The target is a hemerythrin-like domain-containing protein from Microvirgula.

Target sequence: MKRHPLLQSLSREHQPALSLAVRLKRADAGQAVSVFAQLDQPALLTHFEEEERDWLPLLLADDERPLRERTLTEHRQLRAQLAAISDGDSARIADFAAALEAHVRFEERELFPLIERHLPG

Starting nanobody, numbered sequentially along its chain: QVQLQESGGGLVQAGGSLRLSCAASGRTEGISIMGWFRQAPGTEREFVAAIIIISLKTYYADSVKGRFTISIDKAKNTVYLQMNSLKPEDTAVYYCAALSIDPDGEISYYWGQGTQVTVSS

A model of the two together, with the target as the first chain:
């Protein structure tokens, strides 16, 4: 339950992201665009960059590489979905919401515990 | 491998300041994270502060946030901990720590010998 101090800020950022994803999944088509507009896209993109820059480099062992590659792949997918929705393809909002929720849960349940095994203290 | 040498500890009155230094030597090119831990008698070692070498992002324990500042001189491979507004509960042996990743992806931890900080009331 206790998140390592070095990952606490990233974990706190997961709360609003997960909340937004759940709200998007519950929104009908008429509401989805206005709910999506509440997403802090710069903060989410910065969150991906921090994980990629600071934390994924710790996962270099052969048996850790699949989780590192999955993280990079899901970040690419989410970035692409954000770009398409921002260009007007609002039909993709539902897929983005499902992908974001699954990604946040993956990070909390699998990625962060793996990173924590490499952290002192 | 990597050797860590702390300096700057001592006796100081409450409200005072100290600056700790930790010089890293040896095979330092793989160092990914440097930081400080502390241990008071009869307690477990606790996290104080860390800096990520590639991004320069800093992290602090809640108990020291706003009072302590970690910084690095990359050219000297030296990390500093500026400790202001010191309290008696900051009394501990302070340990410098480094997390290093070798080319094979193996993570190693290195610890200094510790430096005593004593804060008198």
């Amino acid at each position: 339950m206790k998140r390592h101090p070095l990952l606490q800020s990233l974990s706190r950022e997961h709360q609003p992201a997960l909340s937004l994803a759940v709200r998007l999944k519950r929104a009908d088509a008429g509401q989805a665009v206005s709910v999506f507009a509440q997403l802090d896209q710069p903060a989410l993109l910065t969150h991906f960059e921090e994980e990629e820059r600071d934390w994924l480099p710790l996962l270099l062992a052969d048996d850790e590489r699949p989780l590192r590659e999955r993280t990079l792949t899901e970040h690419r997918q989410l970035r692409a979905q954000l770009a398409a929705i921002s260009d007007g393809d609002s039909a993709r909002i539902a897929d983005f919401a499902a992908a974001l929720e699954a990604h946040v849960r993956f990070e909390e349940r699998e990625l962060f515990p793996l990173i924590e095994r490499h952290l002192p203290g | 491998q990597v050797q860590l040498q702390e300096s700057g500890g001592g006796l100081v009155q409450a409200g005072g300041s100290l600056r700790l230094s930790c010089a890293a030597s040896g095979r330092t090119e793989g160092i990914s994270i440097m930081g400080w831990f502390r241990q008071a008698p009869g307690t477990e070692r606790e996290f104080v502060a860390a800096i990520i070498i590639i991004s320069l992002k800093t992290y602090y324990a809640d108990s020291v946030k706003g009072r302590f500042t970690i910084s690095i001189d990359k050219a000297k491979n030296t990390v500093y901990l500026q400790m202001n507004s010191l309290k008696p509960e900051d009394t501990a042996v302070y340990y410098c720590a480094a997390l290093s990743i070798d080319p094979d992806g193996e993570i190693s931890y290195y610890w200094g010998q510790g430096t005593q900080v004593t804060v008198s009331s």

Every structure and binding outcome here comes from computation, not from measurement.

Problem: What does I33L + I107V, in the binder's CDR1 and CDR3 loops, do to the starting design?

Solution: It is predicted to improve binding greatly and becomes the running best. L33 still rests on target W55, and V107 on target L58 and H118, while binder Y109 loses its packing and backbone hydrogen bond with H118. Reshaped hydrophobic side chains may fit better, but the contacts do not explain the gain, and neither substitution can be credited alone.

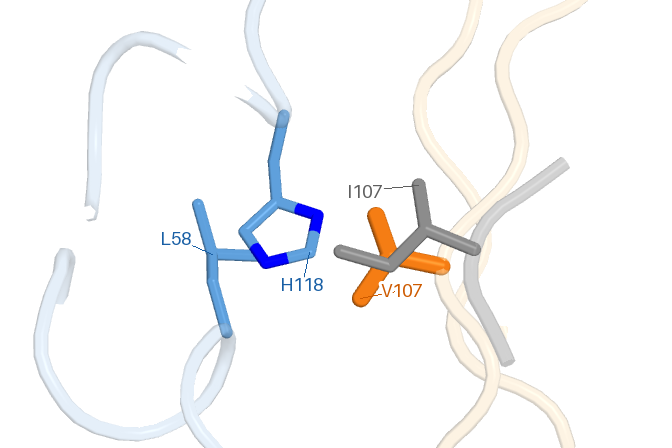
I107V beside target L58 and H118, with the old side chain gray, the new one orange and target residues blue. Dashes in these pictures mark polar contacts in a single prediction; the discussion ignores those that don't recur across predictions.

Problem: What follows from K57R in the binder's CDR2?

Solution: Predicted binding is greatly impaired, so K57 stays. The lysine only grazes target E50, R53 and D54. Arginine packs against E50 and forms salt bridges with E50 and D54, and the backbone of binder I54 gains a hydrogen bond to target R53. These contacts look favorable and leave the loss unexplained.

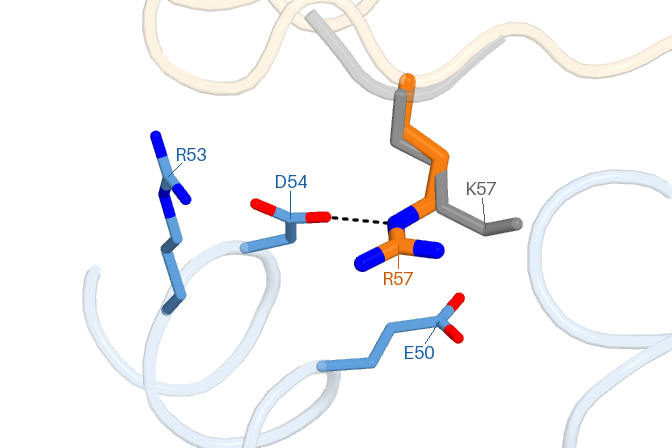
K57R with target E50, R53 and D54.

Problem: How does S32V in CDR1 fare?

Solution: This variant is predicted to improve binding and becomes the running best. Serine and valine both merely brush target L58, so no new contact accounts for the result. Branched valine might instead help shape the loop.

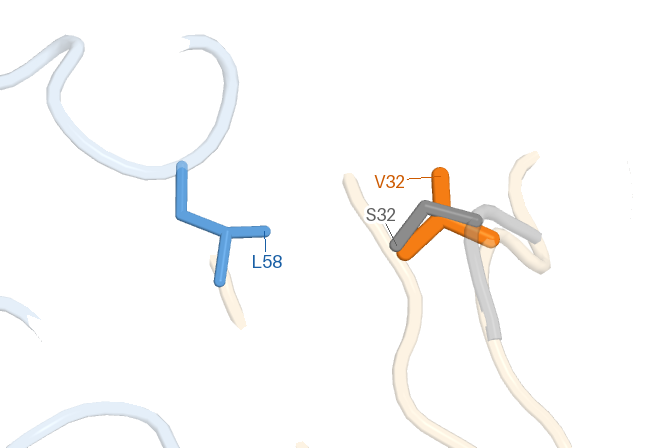
S32V near target L58.

Problem: What happens with K57Y in CDR2?

Solution: The substitution is predicted to impair binding severely and is dropped. In the running best, K57 lies against target E50; with tyrosine, the binder has no reliably modelled placement. A rigid, uncharged ring may suit this acidic patch less well than a flexible, positive side chain.

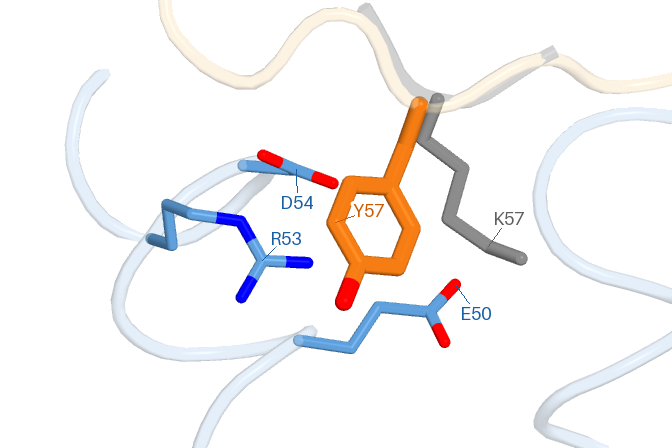
K57Y with target E50, R53 and D54.

Problem: And Y109N, in CDR3?

Solution: Predicted binding improves, making this the running best. Tyrosine packs against target L119 and P120. Asparagine keeps the P120 contact and hydrogen-bonds to the backbone of target H118, while binder L99 now reaches L119. A smaller polar side chain may let the loop settle against this end of the target.

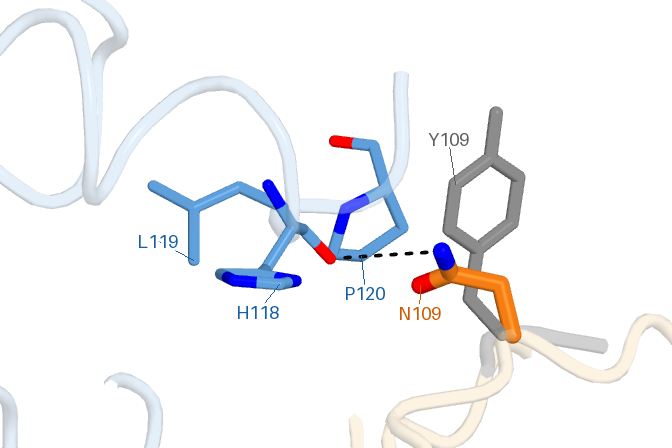
Y109N with target H118, L119 and P120.

Problem: What does K57R do with V32 and N109 in place?

Solution: Predicted binding is essentially unchanged, and K57 stays. Arginine keeps lysine's packing on target E50 and adds salt bridges to E50 and D54. The earlier penalty is absent, so the effect seems to depend on background, but again the charge pairs bring no benefit.

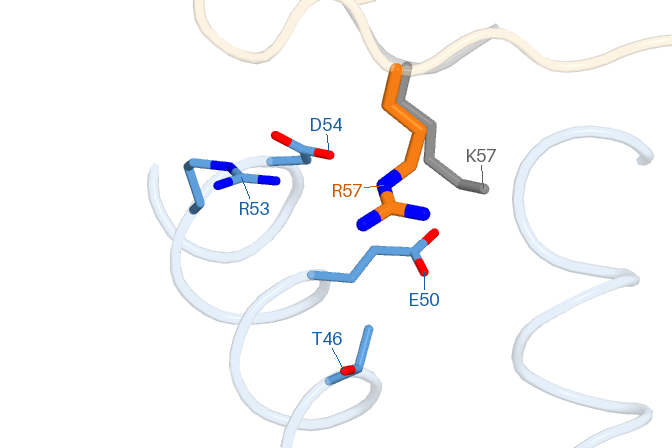
K57R with target T46, E50, R53 and D54.

Problem: How does the binder respond to V32K in CDR1?

Solution: There is no clear change in predicted binding, so V32 remains. Valine skims target L58, and lysine makes no lasting contact. Since the two perform alike, valine's earlier gain is unlikely to come from hydrophobic contact with the target.

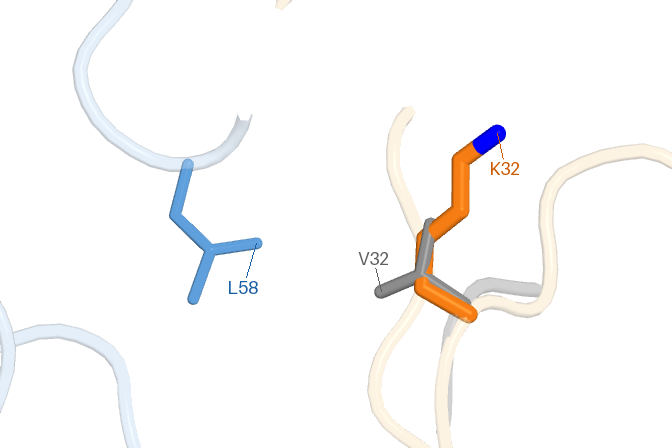
V32K near target L58.

Problem: What comes of L99F in CDR3?

Solution: It is predicted to impair binding sharply and is discarded. Leucine contacts both L58 and L119 of the target, whereas phenylalanine leaves the binding orientation uncertain. Both are hydrophobic, so the likely difficulty is fitting a broad, flat ring into the same space.

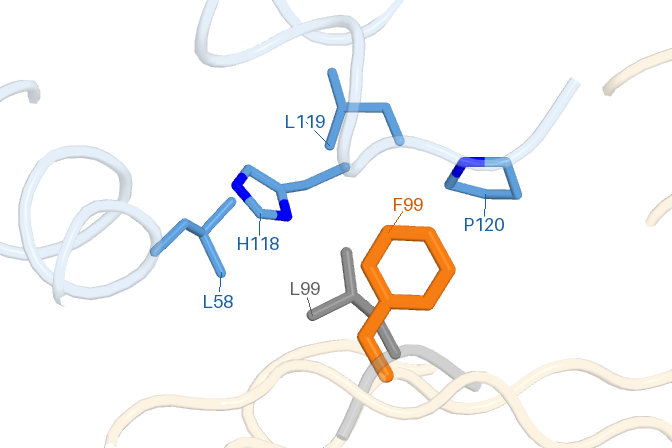
L99F with target L58, H118, L119 and P120.

Problem: What is the effect of I52V + I101V, in CDR2 and CDR3?

Solution: Predicted binding holds about level, and the running best stands. Position 52 keeps target D54 but loses W55, position 101 draws back from target L58 and L60, and binder L99 loses target L119. Together, these shorter side chains appear tolerated despite the thinner packing.

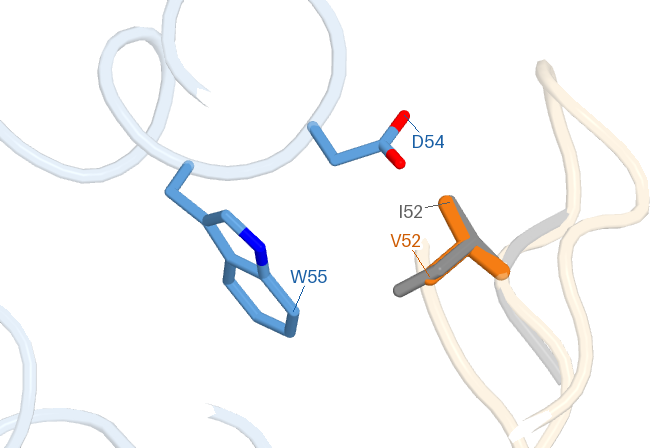
I52V with target D54 and W55.

Problem: What about Y59M + I101Y, also in CDR2 and CDR3?

Solution: The pair is predicted to impair binding and is not kept. M59 retains target L6 but gives up tyrosine's W55 contact and hydrogen bond to E50. Y101 keeps target L60, loses L58 and hydrogen-bonds to the backbone of P57. Binder K57 gains a salt bridge to E50, while binder L33 and L99 lose W55 and L119, respectively. Eroded hydrophobic packing may outweigh the polar gains, though neither substitution is isolated.

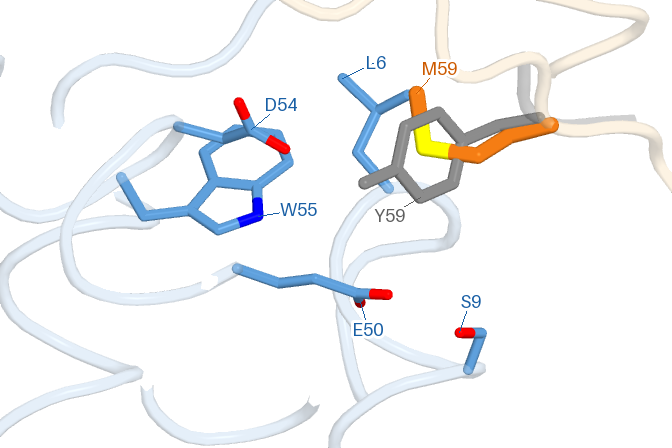
Y59M with target L6, S9, E50, D54 and W55.

Problem: What does G105Y in CDR3 do?

Solution: It makes little difference to predicted binding, so G105 stays. Glycine scarcely reaches target L60, while tyrosine packs against it. There is apparently room for a ring here, but covering more of L60 earns nothing evident.

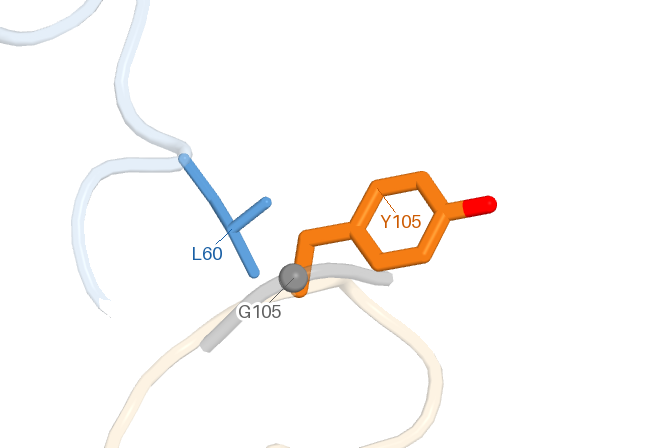
G105Y beside target L60.

Problem: How does N109T in CDR3 compare with the running best?

Solution: Predicted binding is about the same, and N109 is retained. Threonine stays against target P120, but the hydrogen bond to the H118 backbone disappears, as does binder L99's contact with target L119. Asparagine's advantage over tyrosine may therefore owe more to its small size than to either interaction.

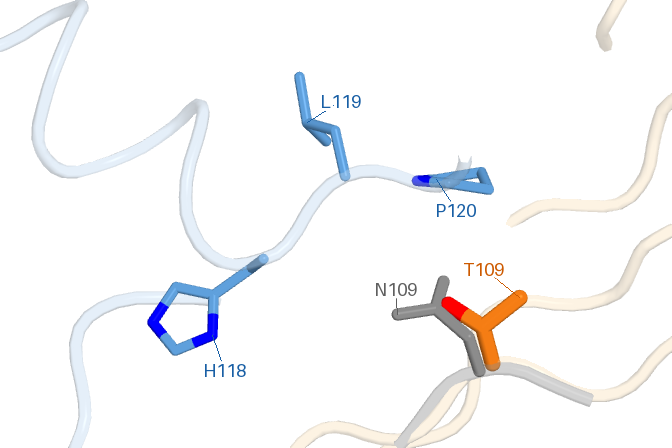
N109T with target H118, L119 and P120.

Problem: What happens with Y59L in CDR2?

Solution: This leaves predicted binding much as it was, and Y59 stays. Leucine keeps target L6 but loses W55 and the hydrogen bond to E50. Binder K57 forms a salt bridge with E50, perhaps compensating, and binder L99 loses target L119. Tyrosine thus seems dispensable, which casts suspicion on I101Y in the earlier pair, although methionine need not behave like leucine.

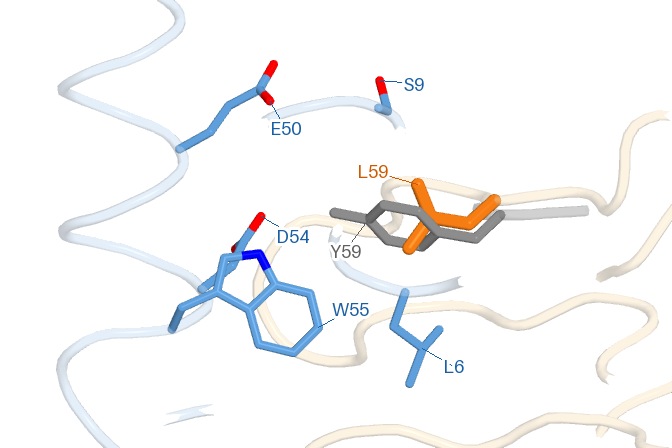
Y59L with target L6, S9, E50, D54 and W55.

Problem: What follows from S55L in CDR2?

Solution: A large impairment of binding is predicted, so S55 remains. Both side chains lie against target R53, but only serine hydrogen-bonds to target D54. A new salt bridge from binder K57 to target E50 does not rescue the variant. The likely cost is replacing an aspartate's polar partner with a bulkier, nonpolar group.

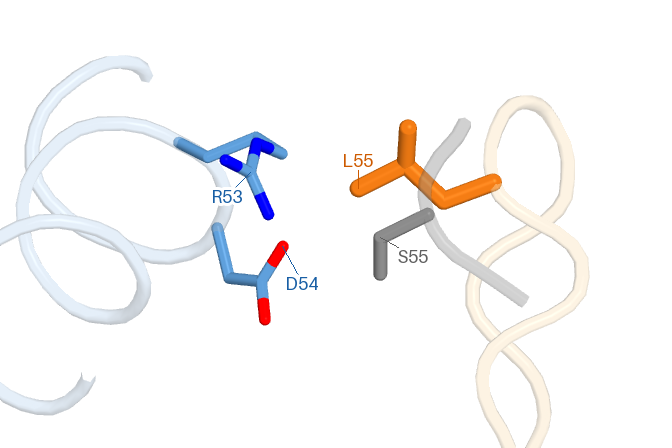
S55L with target R53 and D54.

Problem: How does V32K + K57R, in CDR1 and CDR2, fare?

Solution: Predicted binding hardly shifts, and neither substitution is carried forward. K32 loses valine's glancing contact with target L58, while R57 keeps the packing on target E50 and adds a salt bridge to it. This matches the neutral result of each alone on the same background.

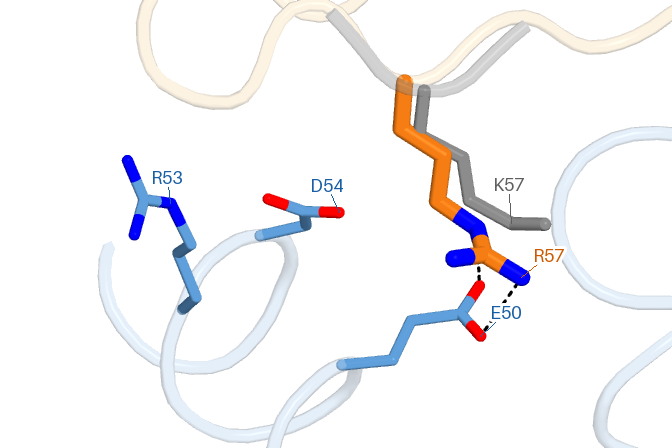
K57R with target E50, R53 and D54.

Problem: What does L99Y in CDR3 do?

Solution: It is predicted to impair binding heavily, and L99 is kept. Leucine's packing on target L58 and L119 gives way to a complex that cannot be modelled with confidence. Phenylalanine behaves likewise, pointing to the ring's bulk rather than the hydroxyl.

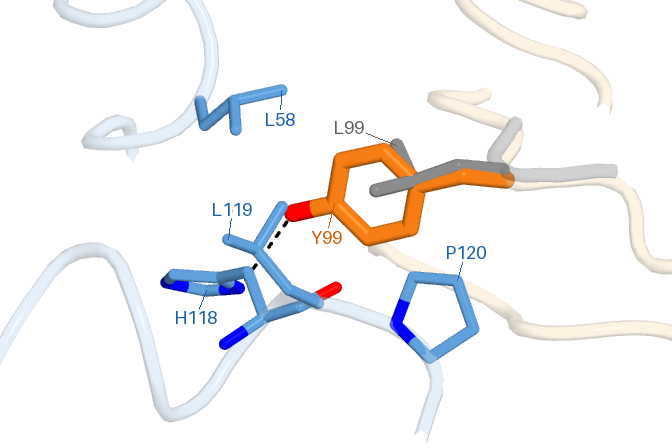
L99Y with target L58, H118, L119 and P120.

The best design overall carries S32V + I33L + I107V + Y109N. It has a confidently modelled interface and is predicted to bind far better than the start.

Final sequence: QVQLQESGGGLVQAGGSLRLSCAASGRTEGIVLMGWFRQAPGTEREFVAAIIIISLKTYYADSVKGRFTISIDKAKNTVYLQMNSLKPEDTAVYYCAALSIDPDGEVSNYWGQGTQVTVSS

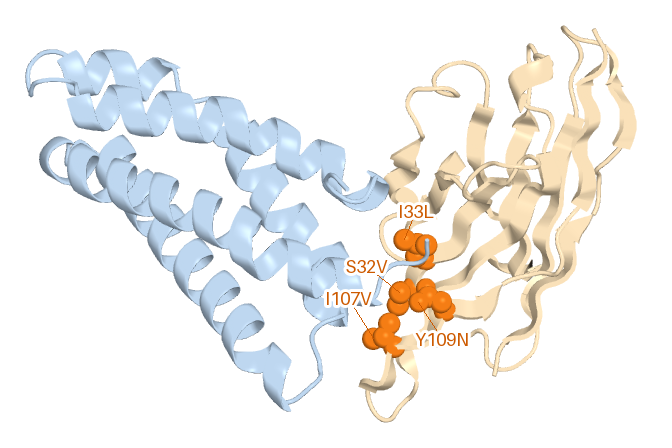
The final complex, with the target pale blue, the binder pale orange and side chains that differ from the start as orange spheres.

For this target, the predictions favor aliphatic side chains over its hydrophobic surface: binder L33 on target L6 and W55, L99 on L58 and L119, I101 on L58 and L60, and V107 on H118. In the binder's framework, F47 covers target P5 and L6, while F37 and W111 cover P120 and G121, though none of these is varied. Binder I52 and Y59 also meet target W55 but appear more forgiving.

On the polar side, the predictions favor small, hydrogen-bonding S55 facing target D54, lysine at binder 57 beside target E50, and compact asparagine or threonine at binder 109 against target P120. Valine or lysine serves at binder 32, with little direct contact. They disfavor aromatic rings at binder 57 and 99, leucine at 55, and the Y59M + I101Y pair. Extra salt bridges to target E50 and D54 bring no predicted gain, so side-chain fit appears the better guide.